Side-chain swaps in a minibinder against a Sphingomonas DUF4878 protein

The site on this DUF4878 domain-containing protein from Sphingomonas poses a problem of mixed chemistry. A helical patch of nonpolar side chains offers few hydrogen-bonding groups, while acidic and basic residues sit close together at its edge. A binder must cover the first surface and accommodate the second.

Target sequence: MGAIAKGTRTMHIRPLVAAAALLALTACGQGPGDAVRAATEAAGRGQAAEALERIDPEIKATAGIFITPMLQDKARKAKAKGGVTSVTVEKIDQTDADHAVVTTVTRFGDGSTQTDTDKVRRVDGKWYITM

Starting binder, 86 residues: DEEEEILELIAEILKLMEKVAEKRGDPELYKKWLKAFKIMLRKNGYLDEEGTEIPEEGPEEKPKKRKKLKKMLKILKKVLKYFANN

Here is the predicted structure of the unmutated complex.
Amino acid sequence: MGAIAKGTRTMHIRPLVAAAALLALTACGQGPGDAVRAATEAAGRGQAAEALERIDPEIKATAGIFITPMLQDKARKAKAKGGVTSVTVEKIDQTDADHAVVTTVTRFGDGSTQTDTDKVRRVDGKWYITM
Amino acid sequence: DEEEEILELIAEILKLMEKVAEKRGDPELYKKWLKAFKIMLRKNGYLDEEGTEIPEEGPEEKPKKRKKLKKMLKILKKVLKYFANN
């Protein structure tokens, strides 16, 4: 019991370091398709604030309050279809190092699908949905 | 003239908000957007609806606020055009 107390504190630090490493890897490895998938999944769960974090910072800062009700409507419509069951990145057309167009297919619980095309741009190494 | 351009952007934004809400059959969206737009204009010193004043605004500060507002209105117009087409 006493020796474990020292290891316990060390072991708590180790899980936190592993979590930080995973977050860093995700941020470094995320491409334009992942930005759209993450935003679409968050919007489908009704997590408008989380979805907004994937929107171009300049657009979010100016128009976030206008986008929020559209995200809430999207969540309501997704719930009516049985919820989002999957989001598949069908195509990434990267036009240059910092710009791409992403095509996704969203599948809903009622078996229906929706195809969307989104412009994305890279800002400070991270991809965002833009317009 | 920058003030005229701002008024034109405001008129275009109002038309786009109406168009999107009509297309979607959602009058509550239009109402929410009008409320948000009024707040945006008030915060940027354009609309003084509740007697809120910006009395310490100097001659140089007002043109800077108008330039910032115009940029914000162009972004909002772009967003609303996106919603109108999708």

All structures here are predicted, and all binding outcomes are computed from them rather than measured.

In the starting model, the binder's second and third helices flank target Phe66, with binder Trp33 packing on target Phe66 and Met70 and hydrogen-bonding to the Phe66 backbone. Each candidate is built from the best design so far and compared with it.

1. The first swap is p.Leu76Ile, in the binder's third helix, where leucine packs on target Phe66. On the matter of this swap, predicted binding suffers. Ile76 keeps Phe66 and adds target Thr62, but binder Ala36 loses its contact with Phe66. Since the two side chains are isomers, shape is the likely cause: branching nearer the backbone may disturb the fit around the ring.

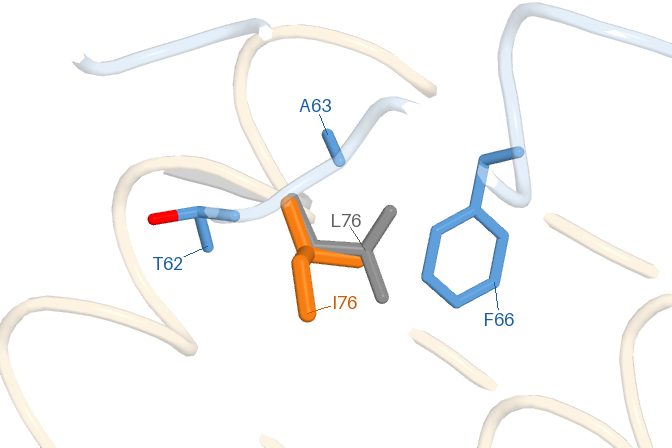
The p.Leu76Ile swap beside target Thr62, Ala63 and Phe66, with the old side chain gray, the new one orange and target residues blue. Throughout, dashed lines are the polar contacts of just the one model drawn; only those that persist from model to model count as bonds in the text.

2. In the binder's second helix, p.Leu29Lys replaces a leucine resting on target Pro69. For the binder carrying it, the modelled association is heavily disfavored relative to the best design so far. Lys29 still reaches Pro69, but binder Trp33 loses its hydrogen bond and binder Phe37 leaves target Phe66. A charge at this nonpolar contact may unsettle the helix that carries all three.

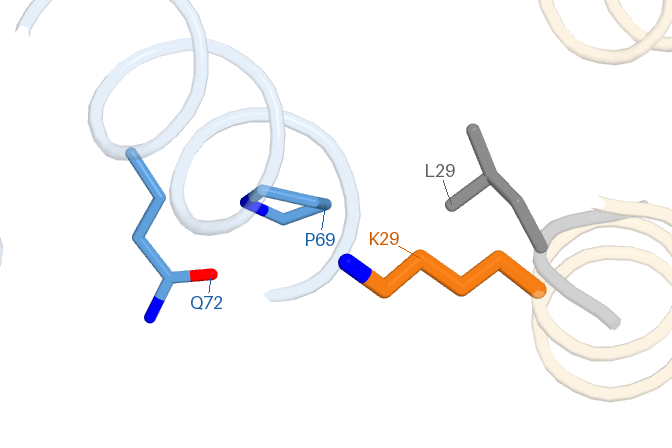
The p.Leu29Lys swap near target Pro69 and Gln72, with the old binder laid onto the new pose.

3. This candidate combines p.Leu29Tyr, at the contact with target Pro69, and p.Ile75Asn, where the third helix lies against target Glu58, Ile59 and Thr62. On this prediction, the pair would make binding much weaker. Tyr29 shifts to target Met70, Asn75 makes only a hydrogen bond to Thr62, and binder Trp33 again loses its hydrogen bond. One new polar interaction seems poor compensation for the lost packing, though either swap could be responsible.

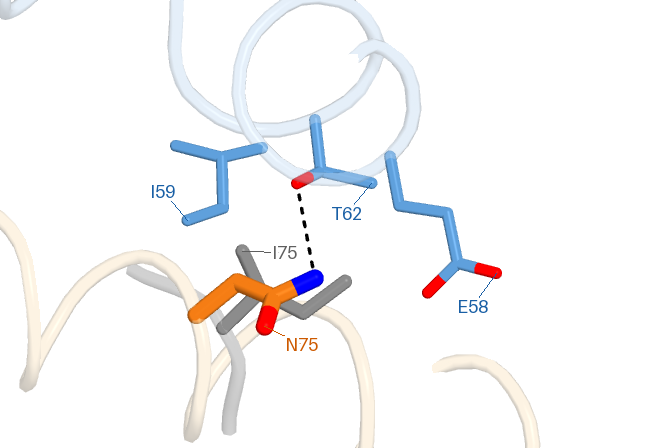
The p.Ile75Asn swap with target Glu58, Ile59 and Thr62.

4. Late in the third helix, p.Phe83Ile removes a ring that spans target Ile67 and Met70. The bottom line is far poorer predicted binding. Ile83 retains only Met70. Binder Met17 gains target Phe66, but binder Arg24 loses its contacts, including a salt bridge to target Asp73. The smaller side chain probably cannot bridge both nonpolar residues, and the first helix may shift in response.

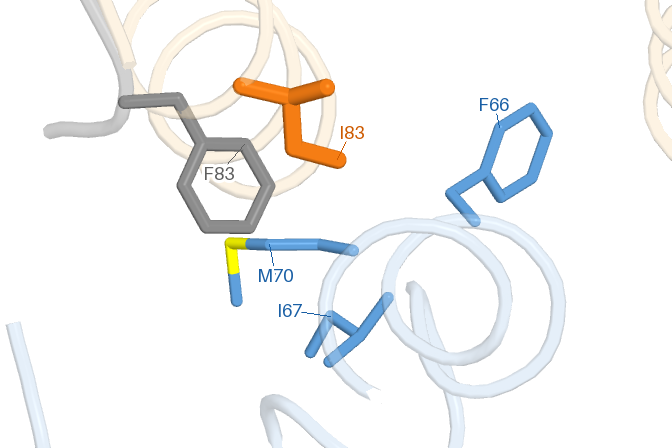
The p.Phe83Ile swap with target Phe66, Ile67 and Met70.

5. Here p.Asp26Lys alters a binder loop residue with no stable target contact, and p.Val79Ala shortens a third-helix residue nestled among target Ala63, Ile67 and Met131. It seems from the model that this variant binds less strongly than the best design so far. Lys26 forms a salt bridge with target Asp73 but also approaches the like charge of target Arg76. Ala79 only grazes Ala63 and Met131. An underfilled hollow is a plausible cost, although the two effects cannot be separated.

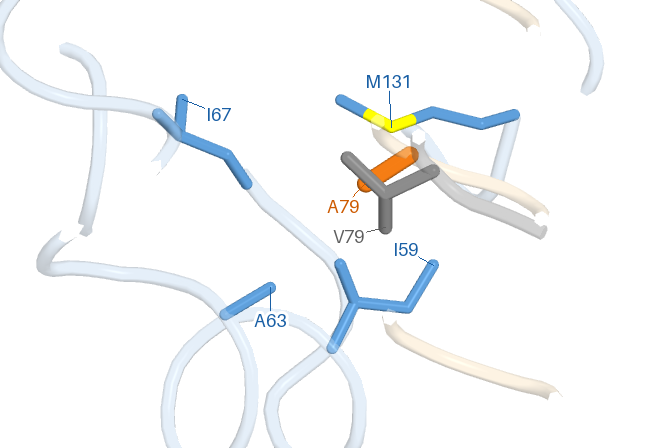
The p.Val79Ala swap with target Ile59, Ala63, Ile67 and Met131.

6. The binder is changed by p.Leu76Lys, again at the leucine lying on target Phe66. What follows for predicted binding is severe impairment. Lys76 keeps Phe66 and hydrogen-bonds to the backbone of target Thr62, and binder Met17 reaches the ring. However, binder Arg24 loses its salt bridge and binder Trp33 its hydrogen bond. Holding a charge in such nonpolar surroundings probably costs more than the new bond repays.

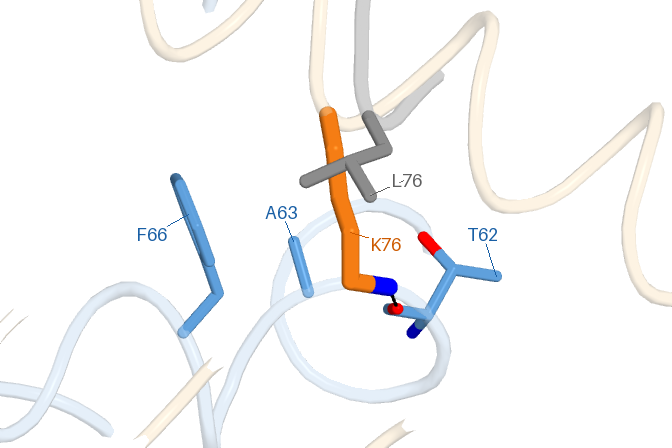
The p.Leu76Lys swap with target Thr62, Ala63 and Phe66.

7. With p.Leu76Val, the same binder contact with target Phe66 passes to a side chain one carbon smaller. As to this swap, computed binding suffers. Val76 still packs on Phe66 and nothing changes elsewhere, so the contacts do not explain the result. Valine shares isoleucine's early branching, which suggests that leucine's shape matters as well as its hydrophobicity.

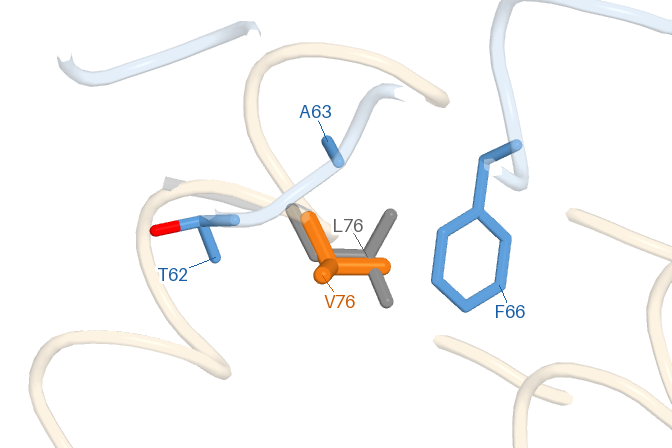
The p.Leu76Val swap with target Thr62, Ala63 and Phe66.

8. The next candidate pairs p.Met40Asp, at a second-helix methionine that skims target Thr62 and Phe66, with p.Val79Ala, at the valine touching target Ala63, Ile67 and Met131. For the binder carrying both, predicted association is strongly disfavored relative to the best design so far. Asp40 brushes Thr62, Phe66 and target Ile65, while Ala79 again gives up its close packing. The decline exceeds that of the fifth candidate, possibly because a carboxylate sits badly beside nonpolar residues, but that candidate also differed at binder position 26.

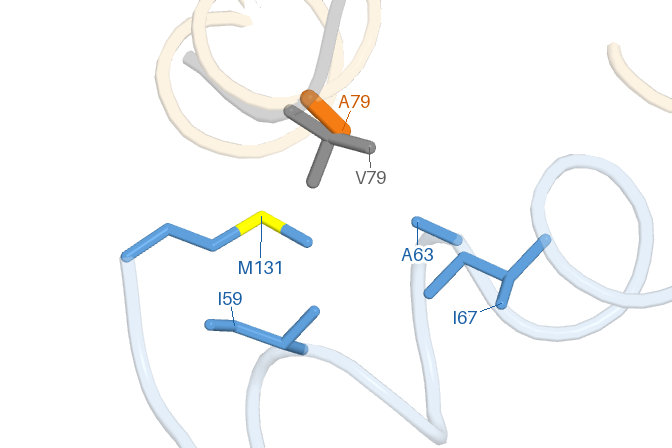
The p.Val79Ala swap among target Ile59, Ala63, Ile67 and Met131.

9. Two binder side chains grow together: p.Ala36Val, where the second helix meets target Ile65 and Phe66, and p.Leu76Tyr, also on Phe66. On this prediction, they would weaken binding greatly. Val36 touches only Ile65. Tyr76 packs on target Thr62, Ala63 and Phe66 and hydrogen-bonds to the Thr62 backbone. Binder Met17 and Leu80 gain Phe66 as binder Phe37 loses it. The new contacts may reflect crowding around the ring, with neither swap clearly to blame.

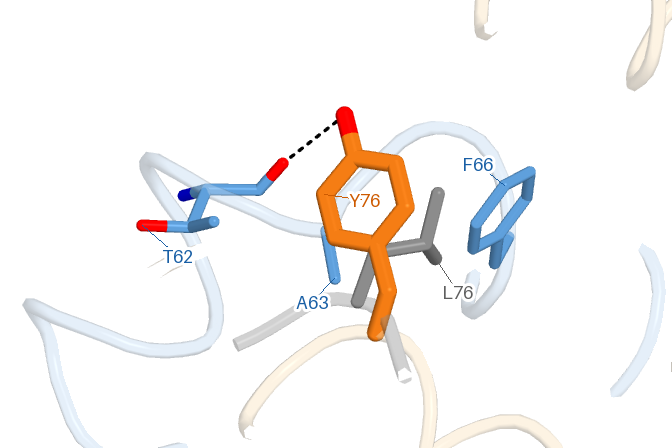
The p.Leu76Tyr swap with target Thr62, Ala63 and Phe66.

10. Polar groups enter through p.Phe37Gln, at a second-helix ring lying on target Phe66, and p.Ile75Thr, against target Glu58, Ile59 and Thr62. In short, the computed result is poorer binding. Gln37 keeps Phe66, and Thr75 keeps Ile59 and Thr62 but loses Glu58. Binder Met17 and Ile39 pick up target Phe66 and Ile65, respectively. Both replacements offer less nonpolar surface, which may account for their joint cost.

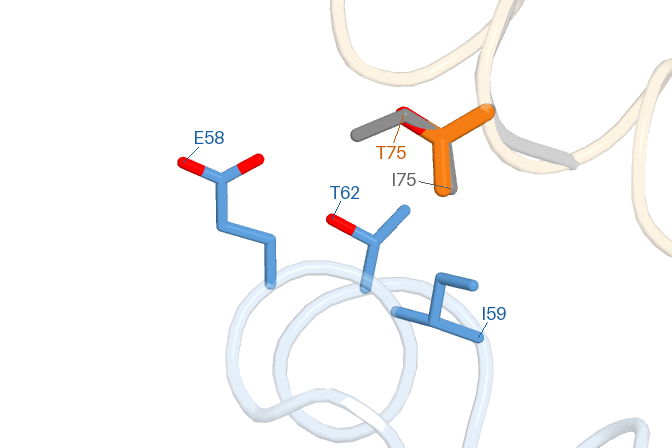
The p.Ile75Thr swap with target Glu58, Ile59 and Thr62.

11. In the first helix, p.Arg24Glu reverses the charge of a residue that packs on target Met70, pairs with target Asp73 and lies near the positive target Lys77. It comes with p.Gly51Asp, in a binder loop with no stable target contact. This variant appears, in the model, to bind more strongly than the best design so far, and both swaps are carried forward. Glu24 keeps Met70 and forms a salt bridge and a backbone hydrogen bond with Lys77, although it now lies near the like charge of Asp73. This double link may explain the gain. Asp51 makes no lasting contact, but its contribution cannot be excluded.

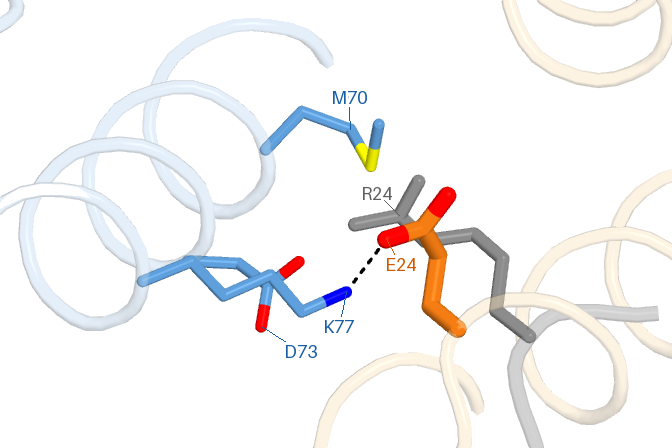
The p.Arg24Glu swap with target Met70, Asp73 and Lys77.

12. In the updated design, binder Met40 packs on target Phe66, and binder Met72, in the third helix, on target Thr62. The binder is changed by p.Met40Tyr and p.Met72Asn, and what follows for modelled binding is a large impairment. Tyr40 has no lasting target contact, while Asn72 stays on Thr62. Binder Lys78 gains a hydrogen bond to the backbone of target Met131, but binder Lys71 loses a salt bridge to target Glu58 and binder Ile75 leaves target Ile59. A rigid ring may not fit where methionine does, though the asparagine could also contribute.

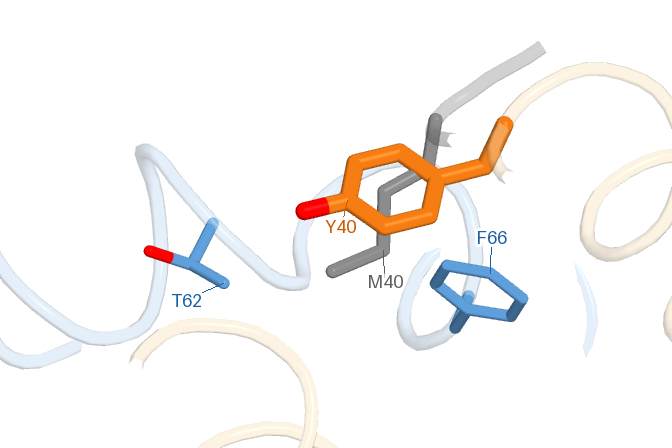
The p.Met40Tyr swap with target Thr62 and Phe66.

13. A lone swap, p.Met40Ile, alters the same binder contact with target Phe66. On the matter of this change, predicted binding suffers greatly. Ile40 hardly reaches the ring, and a new contact between binder Leu76 and target Ala63 does not compensate. Because isoleucine is also nonpolar, methionine's length and flexibility are probably what suit this position.

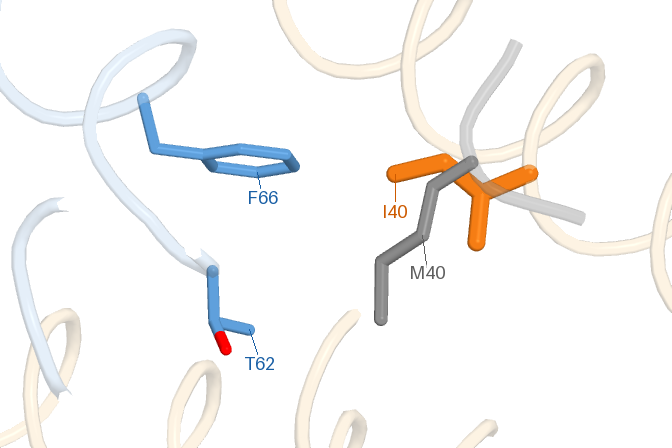
The p.Met40Ile swap with target Thr62 and Phe66.

14. The binder's methionines on target Phe66 and Thr62 are next replaced through p.Met40Phe and p.Met72Asp, respectively. With these swaps, the computed association is disfavored relative to the best design so far. Phe40, like tyrosine, finds no stable contact, whereas Asp72 packs on Thr62 and hydrogen-bonds to it. Binder Leu76 gains target Thr62 and Ala63, and binder Val79 loses target Ile67. Lost nonpolar packing may outweigh the new bond, but neither swap is tested alone.

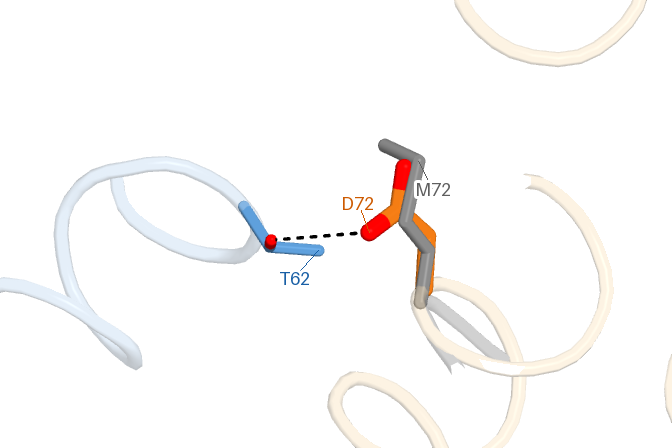
The p.Met72Asp swap beside target Thr62.

15. This candidate joins p.Met40Leu, at the contact with target Phe66, to p.Ile75Asn, at the contact with target Ile59 and Thr62. On this prediction, binding would be far weaker. Leu40 merely skirts Thr62 and Phe66, and Asn75 scarcely meets Thr62. Both positions lose close packing, consistent with a need for reach at the first and nonpolar bulk at the second.

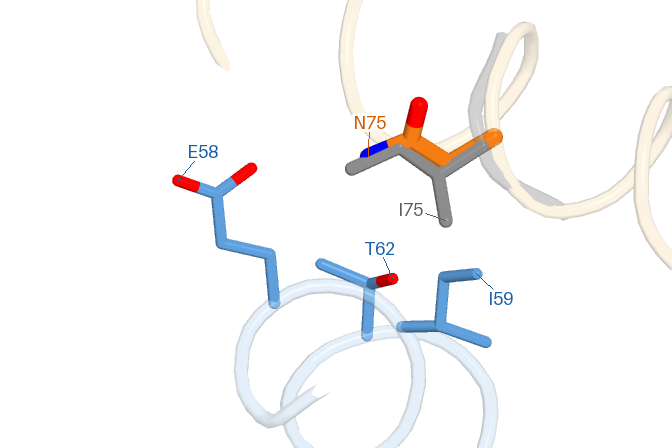
The p.Ile75Asn swap near target Glu58, Ile59 and Thr62.

16. The swap p.Ala36Leu enlarges the binder's small side chain facing target Ile65 and Phe66. The bottom line is improved predicted binding, and the swap is kept. Leu36 touches the same two residues, so no new partner explains the gain. Leucine probably covers them more fully than alanine does, with a reach that valine, which met only Ile65 in the ninth candidate, may lack.

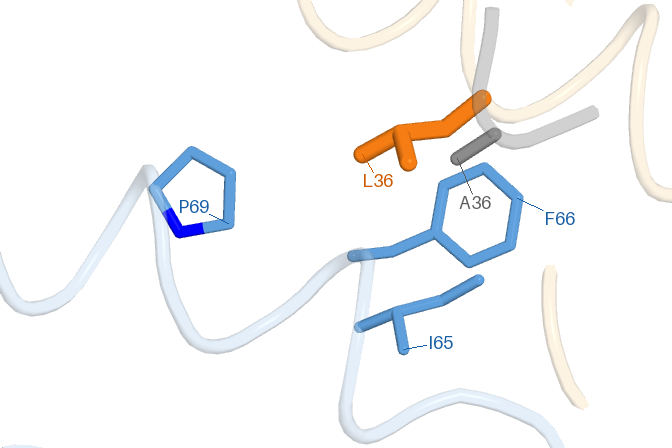
The p.Ala36Leu swap with target Ile65, Phe66 and Pro69.

The best design overall carries p.Arg24Glu, p.Gly51Asp and p.Ala36Leu. It is predicted to bind better than the starting design, and its interface is modelled with confidence.

Final binder: DEEEEILELIAEILKLMEKVAEKEGDPELYKKWLKLFKIMLRKNGYLDEEDTEIPEEGPEEKPKKRKKLKKMLKILKKVLKYFANN

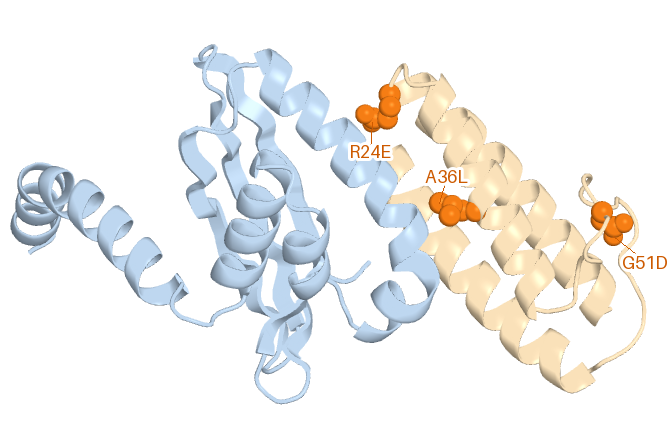
The final complex, with the target pale blue, the binder pale orange and the side chains that differ from the start as orange spheres.

The predictions favor a close-fitting nonpolar enclosure of target Phe66, formed by binder Met17, Trp33, Leu36, Phe37, Met40 and Leu76, with the Trp33 hydrogen bond intact. Single swaps support leucine at binder positions 36 and 76 and flexible methionine at 40. They also support Leu29 on target Pro69 and the broad ring of Phe83 across target Ile67 and Met70. Paired swaps suggest, less firmly, keeping binder Ile75 on target Ile59 and Thr62, and binder Val79 among target Ala63, Ile67 and Met131. At the charged edge, the favored design sets binder Glu24 against target Lys77 and binder Asp26 against target Arg76, although only the former was introduced, and only together with Asp51.

The models disfavor charges on the nonpolar patch, isoleucine or valine at binder position 76, and branched or aromatic replacements at 40. They also caution against trading nonpolar packing for a hydrogen bond to target Thr62, since every candidate that gains such a bond is predicted to bind less well.